# Reshaping an antibody against a bacterial carrier domain

The target is a bacterial carrier domain-containing protein, and the sequence used here may be just one domain of it.

Target sequence: MDRERYTKEDIEEWLVKKVAEIMEVDPDNIDIEEPFANYGVSSAEALGLSGELEEWLNTRLSPTLVFDYPTIQEMAQYLSEEKQ

The binder is an antibody Fv with this starting sequence: VH: QVQLVESGGNVVQPGRSLRLSCTASGFTFSDYYMHWVRQAPDKGLEWVAIILNVLDITFYADSVKGRFTISRDNSKDTLYLQMNSLRAEDTAVYYCAKALRKRGAHGGLDVWGQGTTVTVSS VL: DIQMTQSPSTLSASVGDRVTITCRASQSIFIELAWYQQKPGKAPKLLIYKTSNLQSGVPSRFSGSGSGTEFTLTISGLQPDDFATYYCQQWNDLPTFGQGTKVEIK

This is the structural model for those sequences.
Amino acid sequence: MDRERYTKEDIEEWLVKKVAEIMEVDPDNIDIEEPFANYGVSSAEALGLSGELEEWLNTRLSPTLVFDYPTIQEMAQYLSEEKQ
Amino acid sequence: QVQLVESGGNVVQPGRSLRLSCTASGFTFSDYYMHWVRQAPDKGLEWVAIILNVLDITFYADSVKGRFTISRDNSKDTLYLQMNSLRAEDTAVYYCAKALRKRGAHGGLDVWGQGTTVTVSS
Amino acid sequence: DIQMTQSPSTLSASVGDRVTITCRASQSIFIELAWYQQKPGKAPKLLIYKTSNLQSGVPSRFSGSGSGTEFTLTISGLQPDDFATYYCQQWNDLPTFGQGTKVEIK
């Protein structure tokens, strides 16, 4: 059994760190309700984020994930509820 | 009435090209991810390709990658599948299908066309 | 790719029977599964999405269950209209279909 279960808040924190890294900004300046498109995240960066999530969560994820759930809040909600 | 109508299926020789069209009506076409799914004679369903509604991002099944191109023209409410380097194993009925939800394919494919038949034989 | 395997490939049943079709995934797909019905010469029809949610207009005798790698479609009180081929499809990654289960009249 996979023992790595993460809360919505755990996933939000991970995503805040990753988006801040991609955008080269302070994590404290990330708004979890702001769409990824508004940060200027490229298609390549969006796909890379999906791949890093797959590795971290140890599961297959759709490459469309960032477009299906375009905010940190929405994505973390989905992953915590539907992918564990 | 939500409707999808495919056209362009034909009988062609291996190595040739063919372009399929799918005309949509009864919904805001530009809001939805769109798919192609095919079914070989007396066989099951095989997903072929998806095009998103944002930046026209596309993904393909490994069996068609590099040979097929999905595209859309939102001004004509039309989905396309350009099929190059056709092979006998591409022989199938080709369906276009609409994602159930505006954002994402999860939840399934709720509207399908009638299909158009592609036969690849020498 | 996530492989989906249905069983049985074919099943014979009578009107009124309870039938169960199984779909297994090669790795966890959580609850990201849809079921379709297809009759000869027709396009597939969506029955169930997210494992257990009935699509609008689908009779309540259809139900779905499961999670992770094993899923079932159940038809309680089989009707003449239900003789068809059924497909599962996963949504955890790019979509893949099961090979289908044909439900035939006994």

The site runs from a loop at T59–T64 through F67, D68 and Y69, and takes in helical L47 and the C-terminal residues Y78, E82, K83 and Q84. Target residues carry no prefix, while H: and L: mark the binder's heavy and light chains, each numbered sequentially.

All structures and binding outcomes here are computed, and none has been measured. Each variant is built on the best design so far and compared with it.

## H:I57Q

With H:I57Q, predicted association with the target seems to hold. Isoleucine in CDR-H2 rests against F67, and glutamine does too, suggesting that this ring accepts a polar neighbor. Elsewhere, H:R103 slips off P70. The starting design stays.

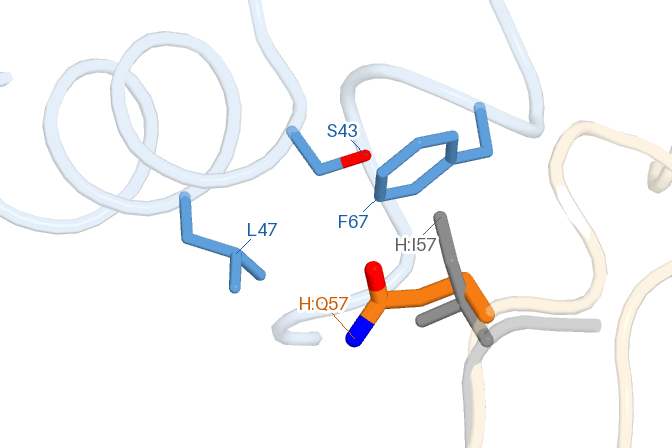
H:I57Q near S43, L47 and F67, with the old side chain gray, the new one orange and target residues blue. Only one of the repeated predictions is pictured each time, with dashes for its possible hydrogen bonds; a bond that most other predictions lack is treated as absent in the text.

## H:R103S, H:H106V, L:F30G and L:N92A

It would seem that H:R103S, H:H106V, L:F30G and L:N92A leave predicted affinity far lower. The variant has no reliable pose, so only the old contacts can guide us.

H:R103 pairs with E74, H:H106 touches Y69, and L:F30 covers T59, K83 and Q84. L:N92 hydrogen-bonds to K83 and the backbone at R60 and S62. Smaller replacements probably give up too much of this, and the set is dropped.

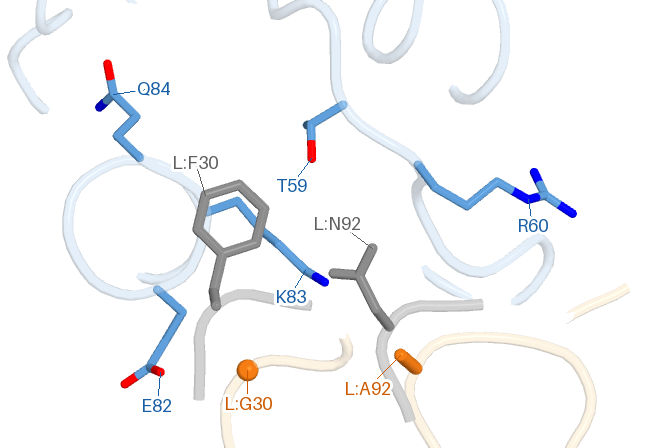
L:N92A and L:F30G beside T59, R60, K83 and Q84.

## H:R103I, L:F30Q and L:L94W

If I had to sum up the prediction for H:R103I, L:F30Q and L:L94W, it'd be much worse. No convincing complex emerges. Isoleucine cannot form a salt bridge with E74, glutamine lacks the flat face of L:F30, and tryptophan may be too bulky where L:L94 meets P63. Any could contribute, and none is kept.

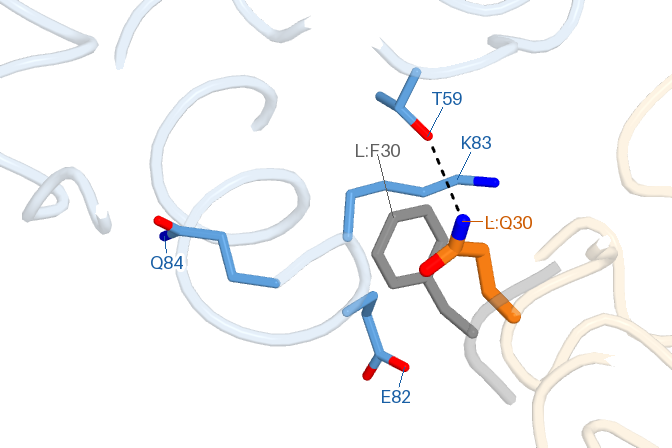
L:F30Q near T59, E82, K83 and Q84.

## H:G104K

Adding H:G104K should make binding tighter, according to the prediction. Glycine in CDR-H3 only grazes D68, whereas lysine lies against D68 and Y69 and hydrogen-bonds to the D68 backbone. Its long side chain plausibly fills unused space, and positive charge suits an acidic neighborhood.

H:A105 also picks up T64, while H:L52 loses it and H:R103 lets go of P70 and E74. That E74 salt bridge therefore looks dispensable. This becomes the best design so far.

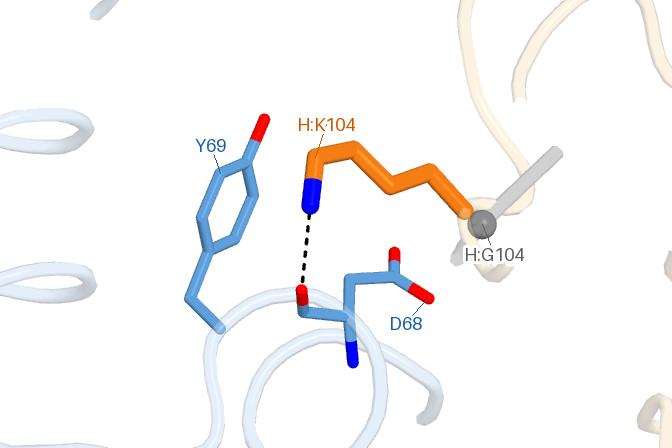
H:G104K beside D68 and Y69.

## H:R101G, H:H106G, H:G107S and L:I29Y

Let's talk about H:R101G, H:H106G, H:G107S and L:I29Y. They are predicted to hurt binding badly, leaving the placement unresolved. Only H:H106 has a steady hold beforehand, packing and hydrogen-bonding with Y69. The other substitutions might disturb CDR-H3 or crowd CDR-L1 from within, but contacts cannot settle that. The set is discarded.

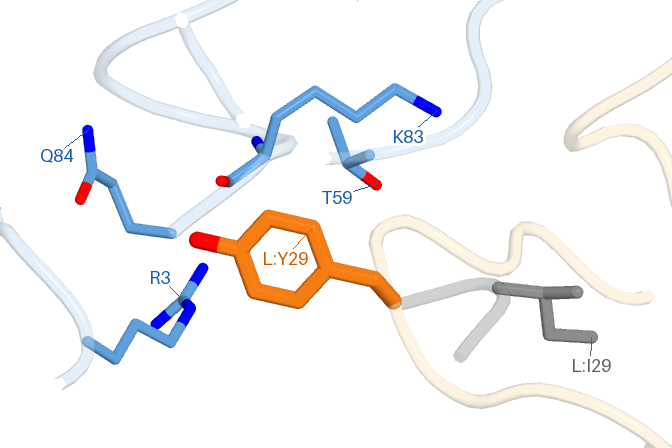
L:I29Y near T59, K83 and Q84, with the variant laid onto the earlier design's pose.

## H:Y33F, H:H106F, L:F30L and L:L94Y

With H:Y33F, H:H106F, L:F30L and L:L94Y, modelled association seems to deteriorate sharply, and no dependable pose remains. Phenylalanine lacks the polar groups that let H:Y33 bond to D68 and H:H106 to Y69. The light chain also loses a ring beside K83 and gains one where leucine meets P63. The cause cannot be narrowed down, and nothing carries forward.

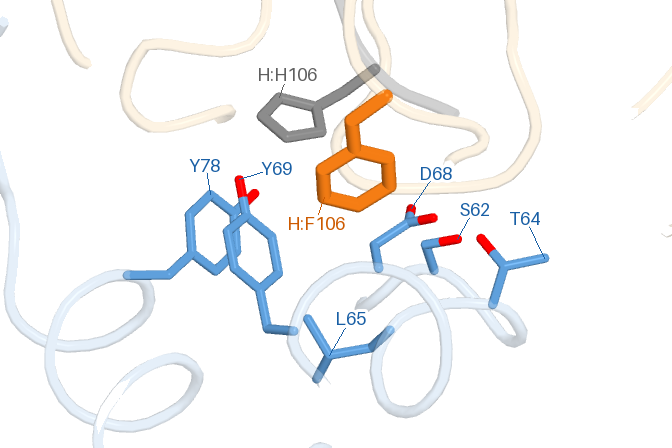
H:H106F near T64, D68, Y69 and Y78.

## H:L55G, H:I57Q, L:I29V and L:E32D

It would seem that H:L55G, H:I57Q, L:I29V and L:E32D leave predicted affinity higher. In CDR-H2, glycine gives up leucine's contact with F67, while H:Q57 stays on that ring and adds a hydrogen bond to S43. In CDR-L1, the shorter L:D32 keeps the salt bridge to K83 but loses the bond to Y78. Neither residue at L:29 makes steady target contact.

No substitution can claim the gain alone, especially as H:I57Q was neutral earlier. All four join the best design so far.

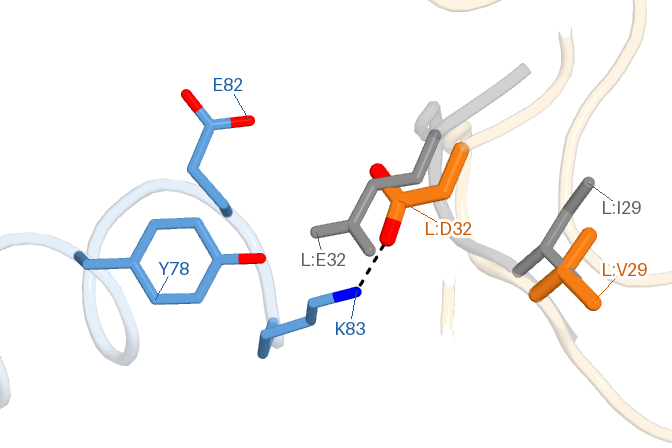
L:E32D and L:I29V near Y78, E82 and K83.

## H:L52H, H:R103F and L:D93Y

If I had to sum up the computed effect of H:L52H, H:R103F and L:D93Y in a word, it'd be worse. Histidine only brushes F67, where leucine sits snugly, and H:103 remains marginal. L:Y93 trades the R60 salt bridge for a hydrogen bond and spreads along R60–P63, while H:Y33 gains T64.

The extra surface may not repay the lost charge pair and looser fit at F67. The set is left behind.

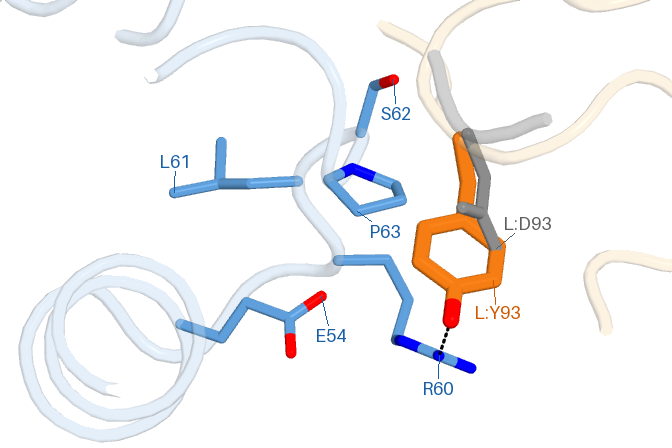
L:D93Y beside R60, L61, S62 and P63.

## H:Y33F, H:F59Y, L:F30M and L:D93Q

Adding H:Y33F, H:F59Y, L:F30M and L:D93Q is expected to make binding far weaker. The model finds no settled arrangement. These modest-looking swaps remove the hydroxyl that bonds to D68, add one where H:F59 meets L47, P63 and T64, replace the ring on T59 and K83, and neutralize the partner of R60. The costs may add up, and none is retained.

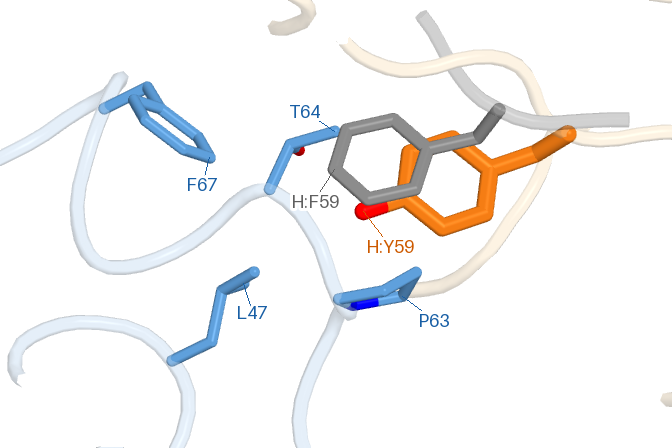
H:F59Y near L47, P63, T64 and F67.

## H:A99G

Let's talk about H:A99G. It leaves predicted binding about the same. Neither alanine nor glycine at this CDR-H3 position has steady contact with the target, so losing a methyl group plausibly matters little. The best design so far keeps alanine.

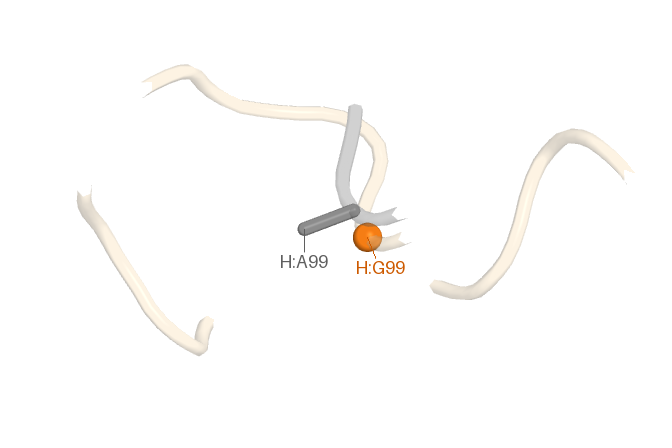
H:A99G, with no target residue close enough to be drawn.

## H:Q57I

With H:Q57I, computed association seems to hold. Restoring isoleucine removes the S43 hydrogen bond but preserves contact with F67. That bond thus seems to add little, and is unlikely to explain the earlier gain by itself. Glutamine stays.

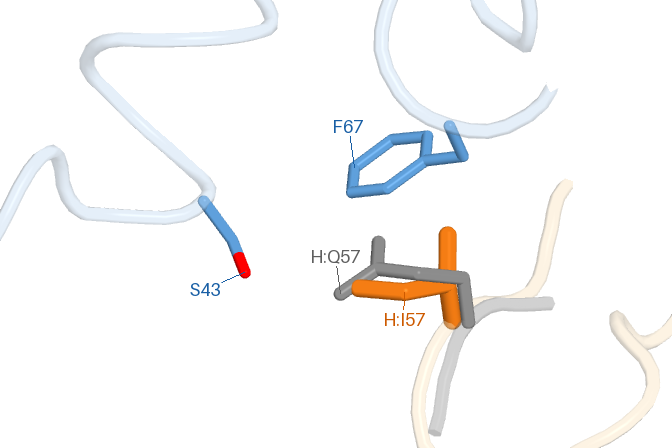
H:Q57I beside S43 and F67.

## H:A99G, H:K102P and H:H106Y

It would seem that H:A99G, H:K102P and H:H106Y leave modelled affinity higher. The contacts do not explain why. H:99 and H:102 stay clear of the target, and tyrosine loses histidine's hold on Y69. H:K104 also loses its bond to the D68 backbone, and H:A105 its contact with T64.

Proline restricts backbone motion and glycine frees it, so CDR-H3 may settle into a more suitable shape, though that is conjecture. All three enter the best design so far.

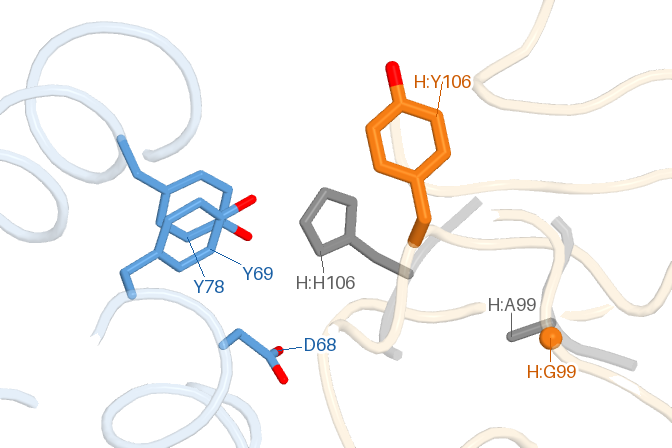
H:H106Y and H:A99G, shown with D68, Y69 and Y78.

## L:F30L, L:D32N, L:K50V and L:D93N

If I had to sum up the forecast for L:F30L, L:D32N, L:K50V and L:D93N, it'd be far worse. No trustworthy pose is found. Besides removing the L:F30 ring, the variant erases the charges pairing L:D32 with K83, L:K50 with E82 and L:D93 with R60. Any relief of repulsion between L:D32 and E82 seems insufficient, and the set is dropped.

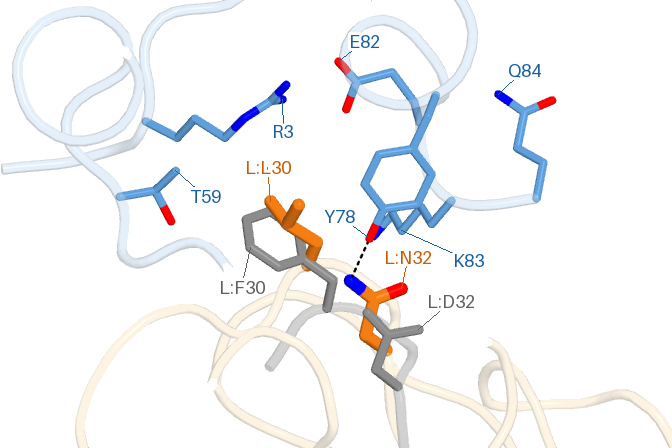
L:F30L and L:D32N near T59, Y78, E82 and K83.

## H:A105P, L:K50N and L:L94R

Adding H:A105P, L:K50N and L:L94R should make modelled binding much weaker. The complex is left uncertain. H:A105 bonds to D68 through its backbone, and proline has no amide hydrogen to donate. Asparagine cannot match lysine's charge against E82, and arginine brings charge to nonpolar P63. Each is a plausible liability, and none is adopted.

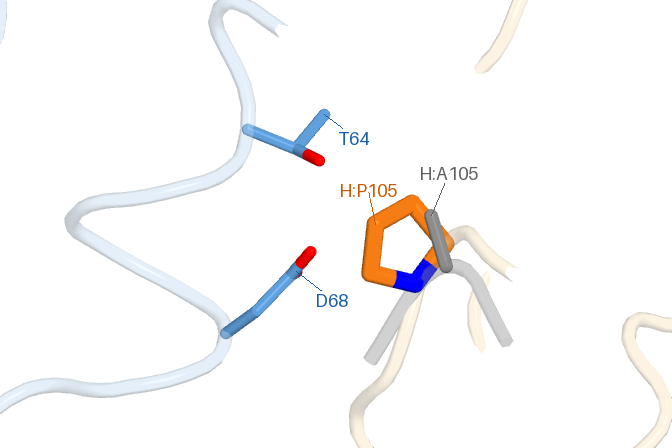
H:A105P near T64 and D68, with the variant laid onto the earlier design's pose.

## H:Q57I, H:K104G and L:F30L

Let's talk about H:Q57I, H:K104G and L:F30L. They hurt predicted binding severely, and no clear pose survives. Since H:Q57I was neutral alone, suspicion falls on removing lysine from D68 and Y69 and the ring from T59, K83 and Q84. The best design so far stands.

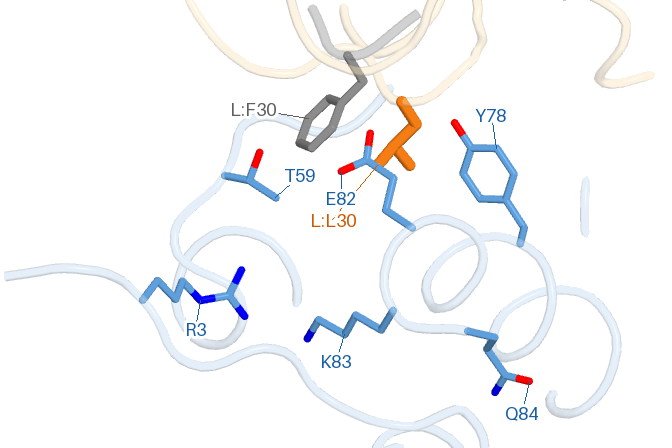
L:F30L near T59, K83 and Q84.

## H:Q57V, L:F30G and L:N92A

With H:Q57V, L:F30G and L:N92A, predicted association seems to deteriorate greatly. Valine keeps F67 but loses S43. Glycine abandons T59, K83 and Q84, and alanine retains only the backbone bond to S62, giving up R60 and K83.

L:I2 and L:D93 now lean on R60, and L:D32 moves away from E82, but H:F59 leaves L47. The light-chain losses look like the main cost, and the variant is set aside.

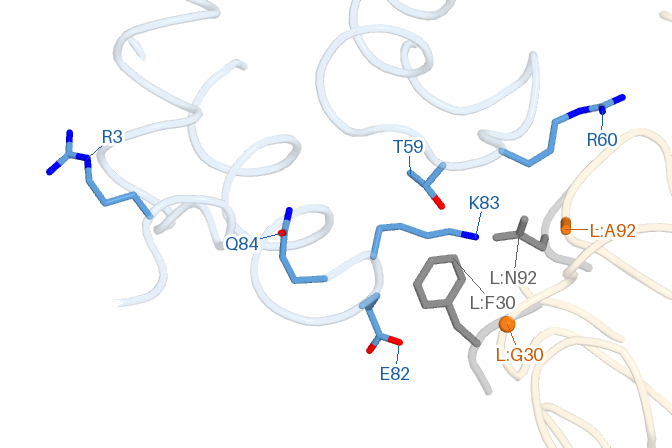
L:N92A and L:F30G beside T59, R60, K83 and Q84.

## H:L52I, L:N92D and L:L94E

It would seem that H:L52I, L:N92D and L:L94E leave computed affinity far lower. There is no credible pose to inspect. Aspartate lacks the amide with which asparagine can donate to the R60 backbone, glutamate puts charge against P63, and isoleucine may fit F67 differently. None is kept.

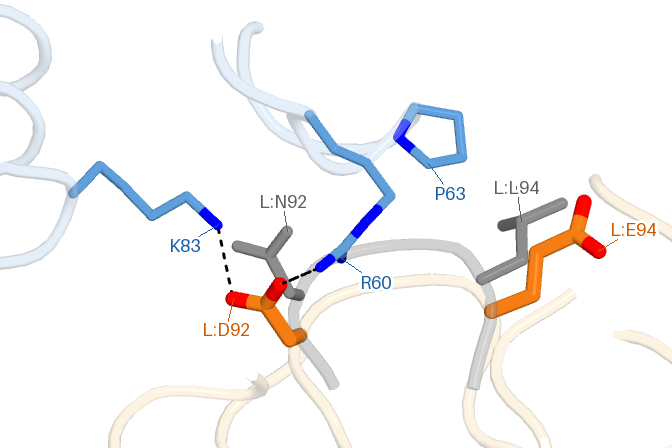
L:N92D and L:L94E near R60, P63 and K83.

## What this target wants

The best design overall carries H:L55G, H:I57Q, H:A99G, H:K102P, H:G104K, H:H106Y, L:I29V and L:E32D. It is predicted to bind far better than the starting design, with moderate confidence in the interface.

Final sequence: VH: QVQLVESGGNVVQPGRSLRLSCTASGFTFSDYYMHWVRQAPDKGLEWVAIILNVGDQTFYADSVKGRFTISRDNSKDTLYLQMNSLRAEDTAVYYCAKGLRPRKAYGGLDVWGQGTTVTVSS VL: DIQMTQSPSTLSASVGDRVTITCRASQSVFIDLAWYQQKPGKAPKLLIYKTSNLQSGVPSRFSGSGSGTEFTLTISGLQPDDFATYYCQQWNDLPTFGQGTKVEIK

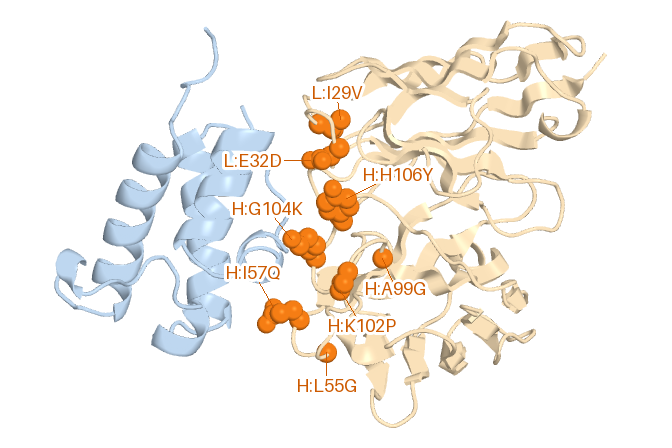
The final complex, with the target pale blue, the binder pale orange and side chains that differ from the start as orange spheres.

On the heavy chain, the predictions favor lysine at H:104 against D68 and Y69, the only gain traced to a single substitution. The modelled interface also uses the H:Y33 hydroxyl and H:A105 backbone to bond with D68, and nonpolar H:L52 and H:F59 to cover F67, L47, P63 and T64. H:57 accepts either glutamine or isoleucine.

On the light chain, they favor aromatic L:F30, the amide of L:N92 and a compact nonpolar residue at L:94. Charges should complement the target, with acids at L:32 and L:93 facing K83 and R60, and lysine at L:50 facing E82.

Every variant replacing L:F30, L:N92 or L:L94 fares far worse in the predictions, though always alongside other substitutions. With that caveat, they favor leaving those residues alone, and avoiding proline at H:105, charge or bulk against P63, and loss of the light chain's salt bridges.